Our target is a bacterial protein of the metallopeptidase family, or possibly one domain of it. The site we are looking at combines an exposed strand, the helical surface beside it and some nearby loops, with hydrophobic side chains bordered by mostly acidic ones.

Here is the target: MIISRSVFERLVVQALDDLPEEFLAALDNVDVVIEREPTREQRLAAGVGGGTLFGLYEGVPQTEREGYGFVLPDKITIFKGPIMRYARTHAEIREIVRDTVIHELAHHFGISDERLRELGRY

And here is our starting design, a minibinder of 70 residues: GYLQVMVPYEDDDGNSHILTARAPVDDDNVEADLARFRRRLRRFFRRMLRSPRRYRRVLRAALRAIRIVR

Modelled complex:
Amino acid sequence: MIISRSVFERLVVQALDDLPEEFLAALDNVDVVIEREPTREQRLAAGVGGGTLFGLYEGVPQTEREGYGFVLPDKITIFKGPIMRYARTHAEIREIVRDTVIHELAHHFGISDERLRELGRY
Amino acid sequence: GYLQVMVPYEDDDGNSHILTARAPVDDDNVEADLARFRRRLRRFFRRMLRSPRRYRRVLRAALRAIRIVR
Repeated sequence: MIISRSVFERLVVQALDDLPEEFLAALDNVDVVIEREPTREQRLAAGVGGGTLFGLYEGVPQTEREGYGFVLPDKITIFKGPIMRYARTHAEIREIVRDTVIHELAHHFGISDERLRELGRY
Repeated sequence: GYLQVMVPYEDDDGNSHILTARAPVDDDNVEADLARFRRRLRRFFRRMLRSPRRYRRVLRAALRAIRIVR
């Protein structure tokens, strides 16, 4: 790895700031967390097994939230290790983060791959 | 337009987070909308951070980073 933690964080912020408006709005009440590597539990939840995982959306079911009297934020985790091993430039890091967040949010909100292509994301 | 903040912060366990938050803003009522948005950020960090020193430092940085976006 050839960049510092603070540089990586800046690239993530830049990627999030460049998201299309509807995805920026969807990040409201979503905690973005940076972790070094996915855990086995995260890989299982994502259904990738031993494959590459750049990020993961983890949410609390609506029924559980209503039962507790206050709302915990959903979480998108960005995995620094896998991204740094794949990317060769700062621009590629921003591109991977942007695409990862869009894909995870689209999955959570039920946005089809066809709709994503109409938005020019894939 | 809207109010927006995107700022990295570290929680009490050393984990990195990016705070992302947005709210609509009425050009005729910016001060009230901003006050409401600041209150929202205070509630958020009070739930996320238990250390009073970290809370004050992170909250101050977040409040300074609020932007109005058209």

Keep in mind that every structure and every effect on binding is a model's educated guess, and nothing has been measured. Each candidate makes one replacement in the best binder so far, which we call the incumbent, and only an improvement is carried forward.

## Candidate 1: Ile18→Glu

We begin on the binder's second strand, where Ile18 rests against the target's Val13, Leu16, Val32 and Ile34 and pairs its backbone with Val32. Set against the incumbent, the Ile18→Glu variant is predicted to bind far worse. The model finds no convincing placement for it, probably because a charged carboxylate is costly to bury among hydrophobic side chains.

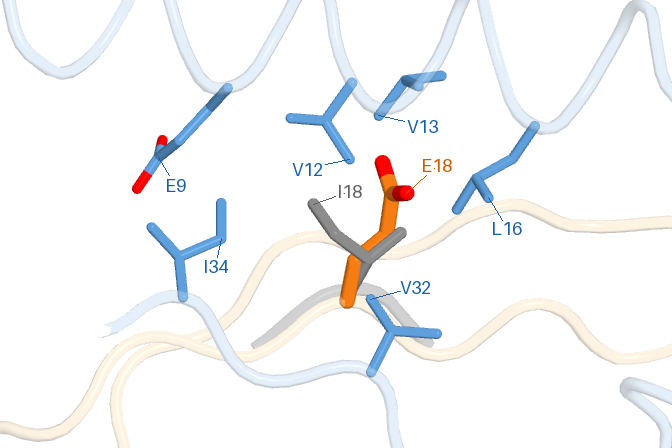
Ile18→Glu is laid onto the incumbent's pose, with the old side chain gray, the new one orange, and target residues including Val13, Leu16 and Ile34 blue. Here and below, any dashes link polar atoms that lie close in one sampled model; some don't hold up in repeat predictions, and the text doesn't count them.

## Candidate 2: Arg40→Val

Arg40, on the binder's first helix, forms a salt bridge with the target's Asp28. Now, when it comes to Arg40→Val, predicted binding gets worse. The geometry of the complex becomes uncertain, but a short, neutral valine cannot make that bridge, which may explain the loss.

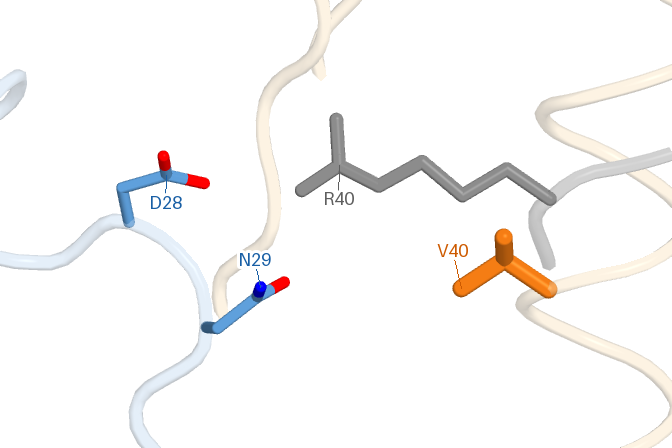
Arg40→Val is shown with the target's Asp28 and Asn29.

## Candidate 3: His17→Phe

Back on the second strand, His17 hydrogen-bonds to the target's Asp31 and leans on its Val33. When His17→Phe is introduced, the modelled complex is far weaker, with no dependable arrangement. Phenylalanine keeps a flat ring but lacks histidine's nitrogens, so a ring alone seems insufficient beside that aspartate.

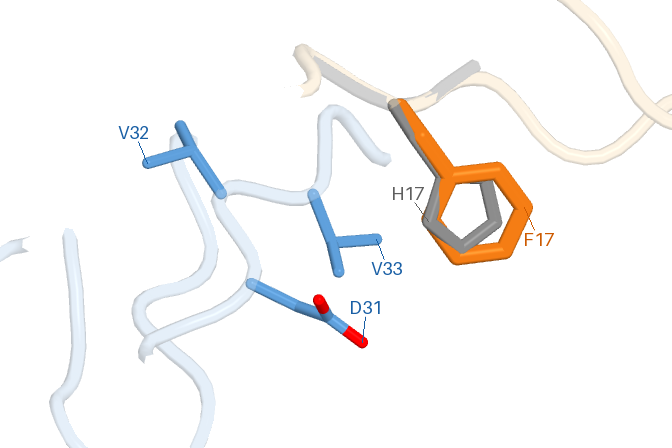
His17→Phe appears beside the target's Asp31, Val32 and Val33.

## Candidate 4: Glu10→Phe

Glu10, on the binder's first strand, makes a salt bridge with the target's Arg5. Once Glu10→Phe is made, the predicted interaction is roughly preserved, so we keep the incumbent. The ring lies against the target's Arg5 and Glu9. Elsewhere, backbone pairing grows, while some packing and the hydrogen bond from binder Gln4 to target Asp17 disappear. These gains and losses plausibly cancel.

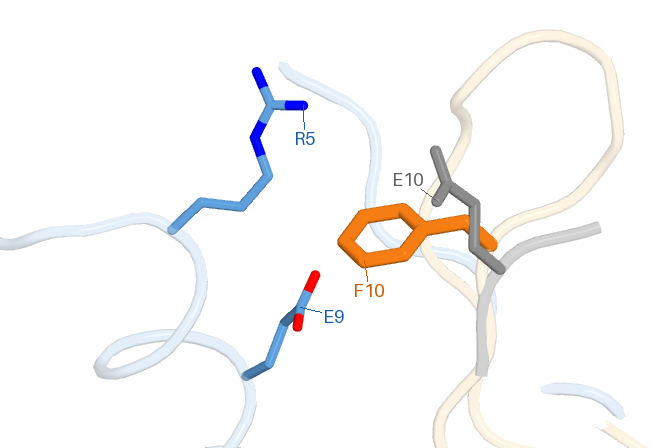
Glu10→Phe is drawn with the target's Arg5 and Glu9.

## Candidate 5: Ile18→Met

We return to Ile18, in its hydrophobic seat between the target's helix and strand. The Ile18→Met variant is compared with the incumbent, and its computed binding is far worse. No reliable complex emerges. Methionine is nonpolar too, so the trouble may be shape: a long, flexible chain stands in for a compact, branched one.

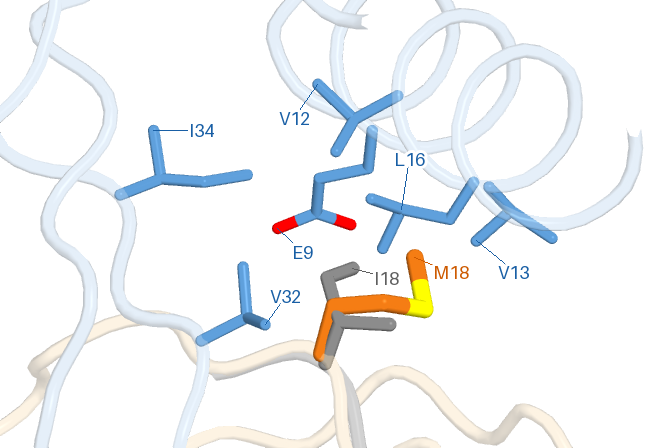
Ile18→Met is laid onto the incumbent's pose near the target's Val13, Leu16, Val32 and Ile34.

## Candidate 6: Tyr9→Ser

Tyr9, on the first strand, only grazes the target's Asp31. With Tyr9→Ser, binding is expected to get worse, and the binder's position becomes unclear. So faint a contact hardly explains this, although the tyrosine might be supporting the binder's own sheet.

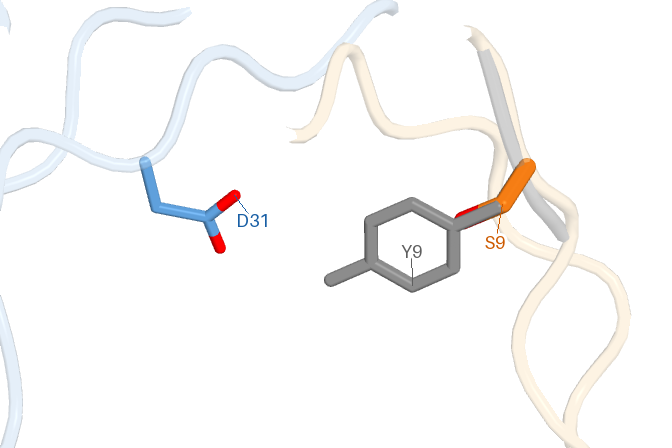
Tyr9→Ser is shown next to the target's Asp31.

## Candidate 7: Arg22→Asn

Arg22, on the second strand, meets the target through a salt bridge to Glu21, packing against Leu24 and a backbone hydrogen bond with Asp28. When we introduce Arg22→Asn, the predicted complex is weaker. We have no trustworthy structure to inspect, but asparagine lacks both the charge and the reach that arginine presumably uses here.

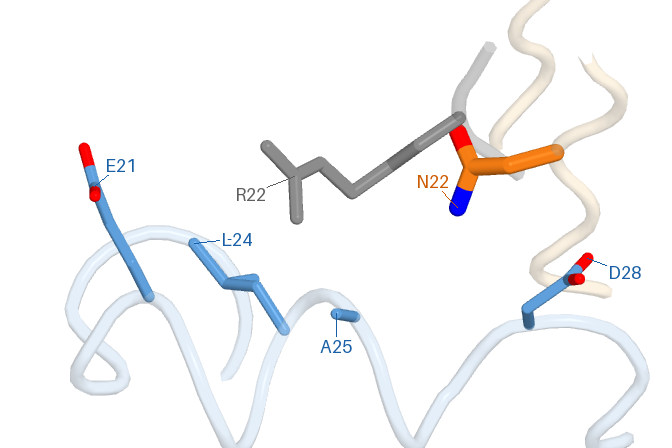
Arg22→Asn appears with the target's Glu21, Leu24, Ala25 and Asp28.

## Candidate 8: Ile18→Leu

Next we exchange Ile18 for its isomer, facing the same Val13, Leu16, Val32 and Ile34 on the target. Once Ile18→Leu is made, the computed interaction is severely undermined, and the model cannot settle on a docking. Only the branch point has moved. Together with glutamate and methionine, this suggests a need for isoleucine's particular shape, and perhaps its preference for strands.

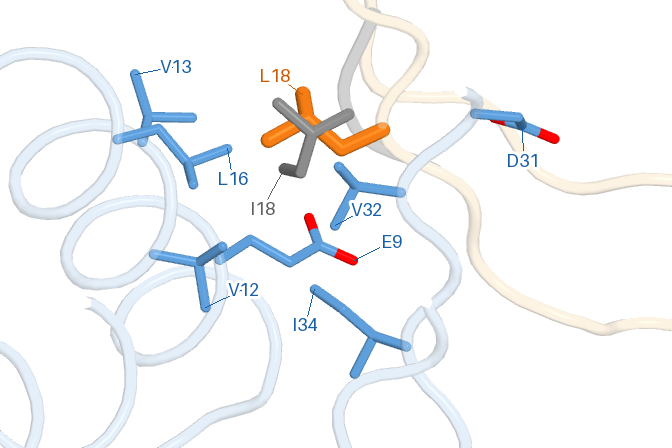
Ile18→Leu is drawn among target residues including Val13, Leu16, Val32 and Ile34.

## Candidate 9: His17→Asn

Consider His17 again, bonded to the target's Asp31 and touching its Val33. Weighed against the incumbent, the His17→Asn variant is predicted to bind far worse, with no well-defined placement. Asparagine can donate a hydrogen bond but has no ring, the reverse of phenylalanine, so the position may need both.

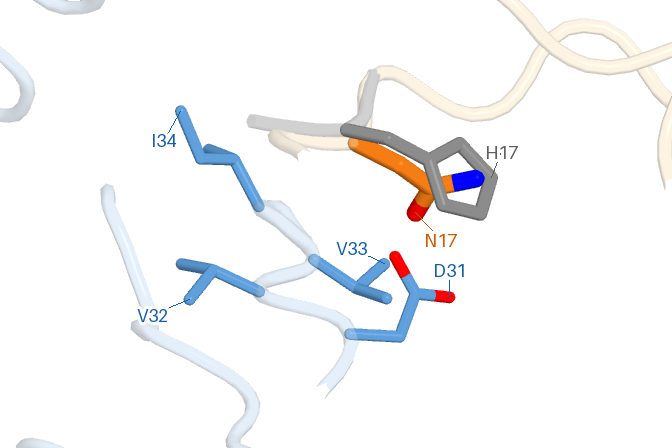
His17→Asn is laid onto the incumbent's pose along the target's Asp31 to Ile34.

## Candidate 10: Met6→Ala

Met6 reaches from the binder's first strand to Leu16 and Asp17 on the target's helix. When it comes to Met6→Ala, modelled binding gets much worse. The pose is in doubt, but a lone methyl group probably falls short of the helix. Our incumbent is still the starting design.

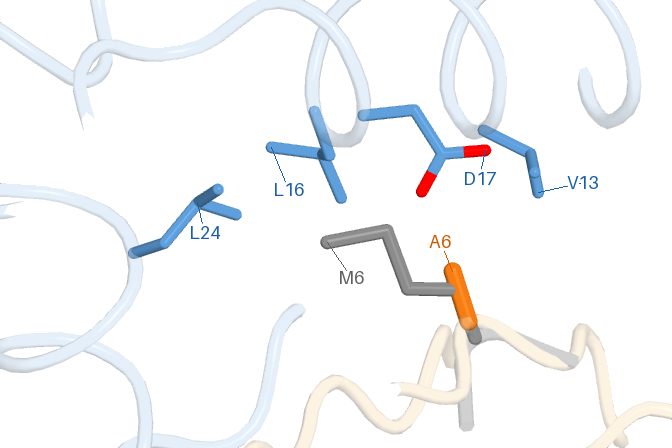
Met6→Ala is shown with the target's Val13, Leu16, Asp17 and Leu24.

## Candidate 11: Met6→Ile

We stay with Met6 and its target neighbours, Leu16 and Asp17. When Met6→Ile is introduced, the predicted complex is far tighter, and this becomes the incumbent. Isoleucine keeps those neighbours and adds the target's Val13 and Leu24, although binder Tyr2 loses its hydrogen bond to target Glu21. A side chain that branches next to the backbone likely steadies the strand while covering the hydrophobic patch more fully.

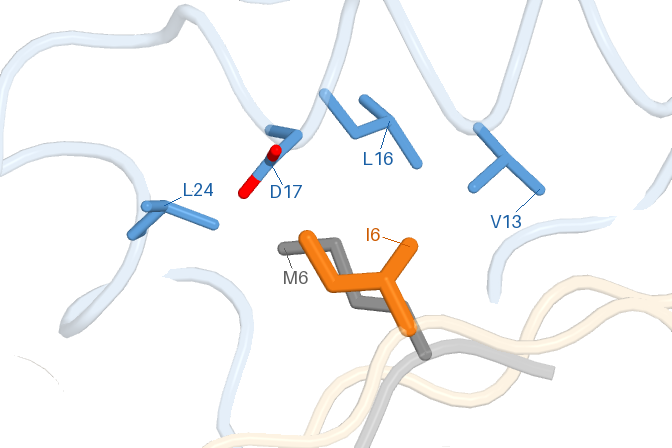
Met6→Ile is shown with the target's Val13, Leu16, Asp17 and Leu24.

## Candidate 12: Asn15→Thr

Asn15, on the second strand, makes only glancing contact with the target's Arg5. Once Asn15→Thr is made, the computed interaction is strengthened, and Thr15 joins Ile6 in the incumbent. Threonine merely brushes the target's Arg5 and Val33, while binder Glu10 now also packs against that arginine. The contacts explain little; threonine's liking for strands may be what helps.

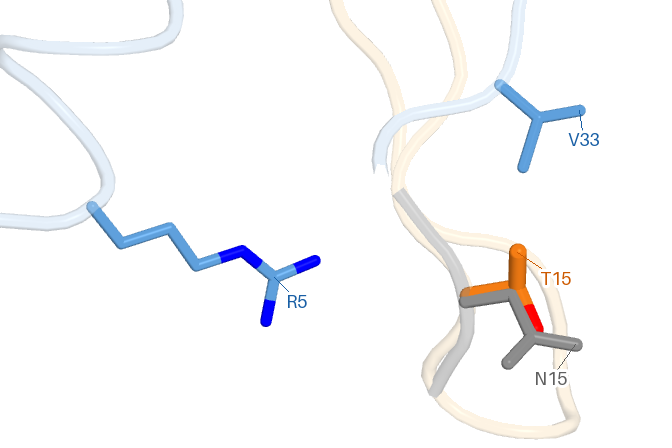
Asn15→Thr appears near the target's Arg5 and Val33.

## Candidate 13: Gln4→Met

Gln4, on the first strand, hydrogen-bonds to the target's Asp17. We set the Gln4→Met variant against the incumbent, and its predicted binding is about equivalent, so glutamine stays. Methionine touches the target's Leu24 as binder Ile6 lets go of it, and binder Ser16 gains a hydrogen bond to target Arg5. It looks like an even trade.

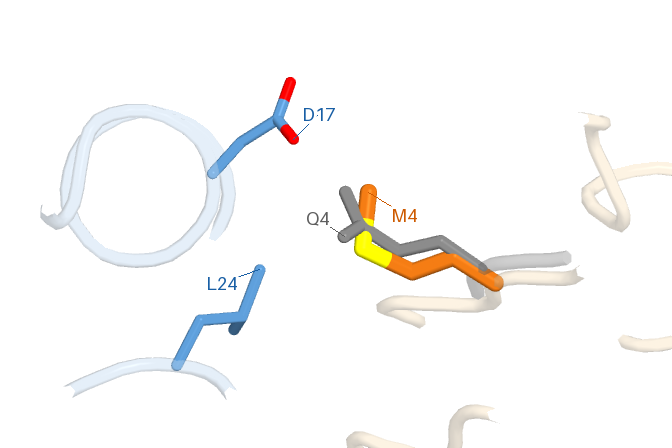
Gln4→Met is drawn with the target's Asp17 and Leu24.

## Candidate 14: Ile6→Ser

The incumbent's Ile6 covers the target's Val13, Leu16, Asp17 and Leu24. Now, with Ile6→Ser, binding is expected to get far worse. Serine hydrogen-bonds to Asp17, but the packing is gone, and binder Gln4, Glu10 and Gly14 lose contacts as well. As with alanine, a small side chain apparently leaves the hydrophobic patch uncovered.

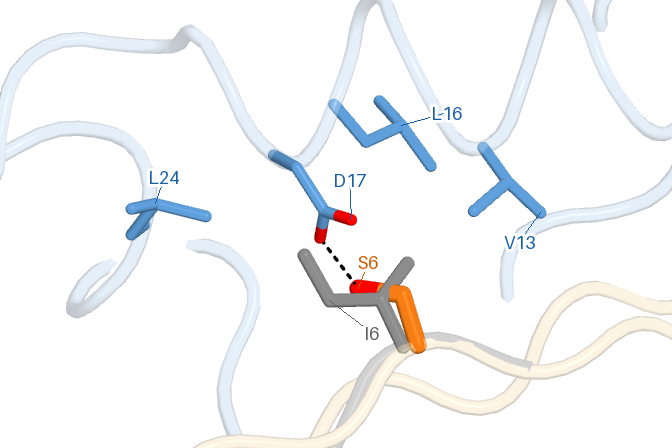
Ile6→Ser is shown with the target's Val13, Leu16, Asp17 and Leu24.

## Candidate 15: Thr20→Asn

Thr20, on the second strand, nestles against the target's Leu27 and hydrogen-bonds to its backbone. When Thr20→Asn is introduced, the modelled complex is weaker. Asparagine bonds to the backbone of target Leu24 instead, giving up Leu27. Threonine's neighbouring hydroxyl and methyl groups probably suit this loop better, supplying a hydrogen bond and packing together.

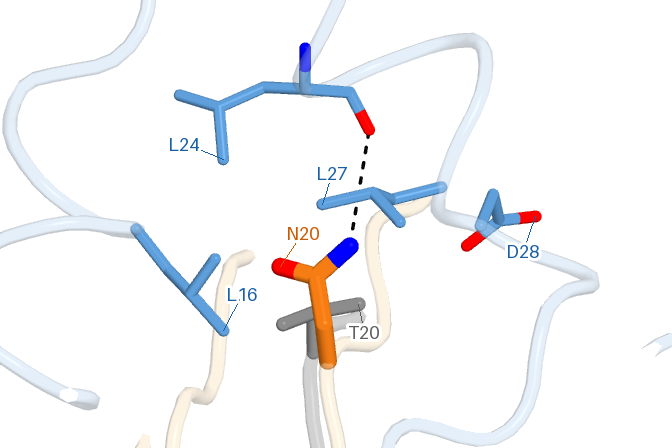
Thr20→Asn appears with the target's Leu16, Leu24, Leu27 and Asp28.

## Candidate 16: Thr20→Glu

We start again from Thr20 and its hold on the target's Leu27. Once Thr20→Glu is made, the predicted interaction is badly undermined. Glutamate pairs its backbone with the target's Val30, and contacts shift elsewhere, but Leu27 is again released. Placing a negative charge near leucines and the target's Asp28 may explain why this costs more than asparagine.

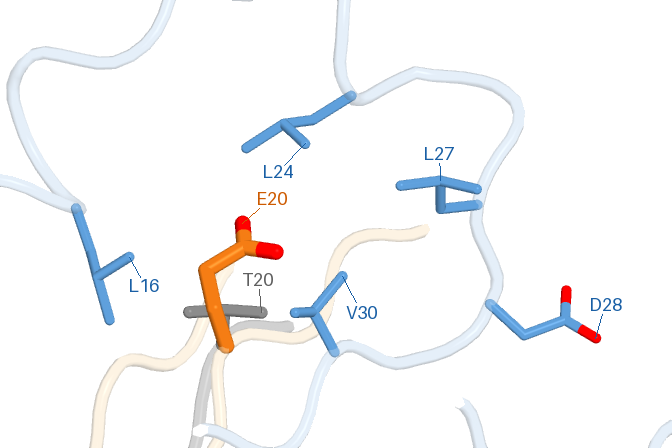
Thr20→Glu is drawn with target residues including Leu27, Asp28 and Val30.

## Candidate 17: Leu19→Tyr

Leu19, also on the second strand, has no lasting contact with the target. Compared with the incumbent, the Leu19→Tyr variant is predicted to bind better, and we keep it. Tyrosine hydrogen-bonds to the target's Asn29 and lies along Asn29, Val30 and Asp31. Binder Tyr9 and Ser16 gain contacts, while Gln4, Ile6 and Pro8 shed some. The likely benefit is a broad ring with a polar tip, well matched to this partly polar stretch.

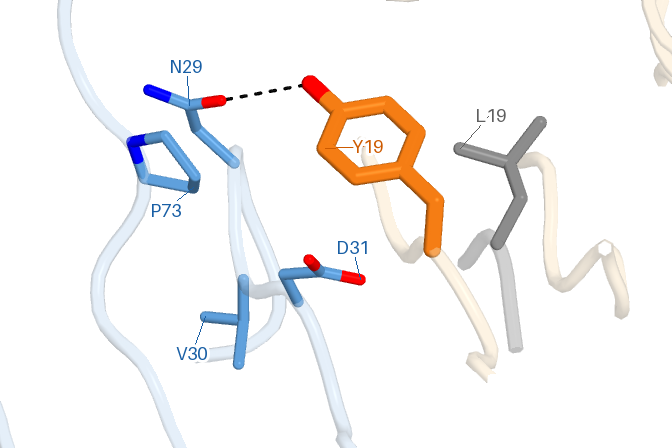
Leu19→Tyr is shown with the target's Asn29, Val30, Asp31 and Pro73.

## What this target wants

The best design overall carries Met6→Ile, Asn15→Thr and Leu19→Tyr, and is predicted to bind far better than the start, with a confidently modelled interface.

Here is its sequence: GYLQVIVPYEDDDGTSHIYTARAPVDDDNVEADLARFRRRLRRFFRRMLRSPRRYRRVLRAALRAIRIVR

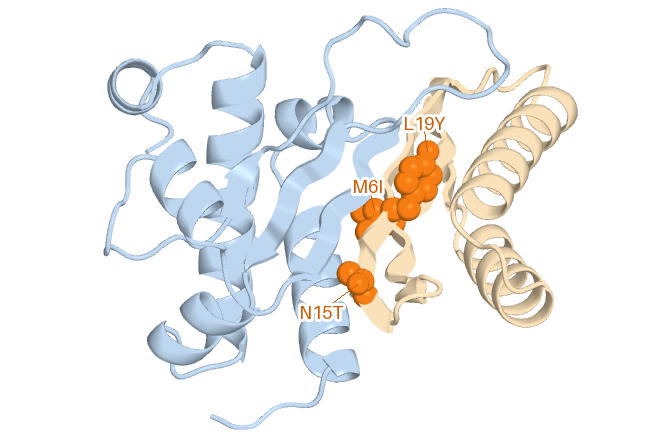
The whole complex shows the target in pale blue and the binder in pale orange, with orange spheres for side chains that differ from the start.

So what should we take away? The predictions favor a binder strand that pairs with the target's backbone between Asn29 and Ile34. On the binder, they favor isoleucine at both 18 and 6, facing the hydrophobic patch around target Leu16. Along the pairing strand, they prefer side chains that both pack and hydrogen-bond: histidine at 17, tyrosine at 19 and threonine at 20. Threonine at 15 and tyrosine at 9 also appear to help.

Around that core, the predictions favor binder Arg22 and Arg40 opposite the target's Glu21 and Asp28. Binder Arg43, Phe44 and Arg47 meet the target loop around Phe70, though no candidate tests them, and binder positions 4 and 10 each tolerate the hydrophobic residue tried.

Finally, the predictions warn against shrinking positions 6 or 9, removing the bridging arginines, putting glutamate at 18 or 20, and assuming that a similar side chain will do at 17 or 18.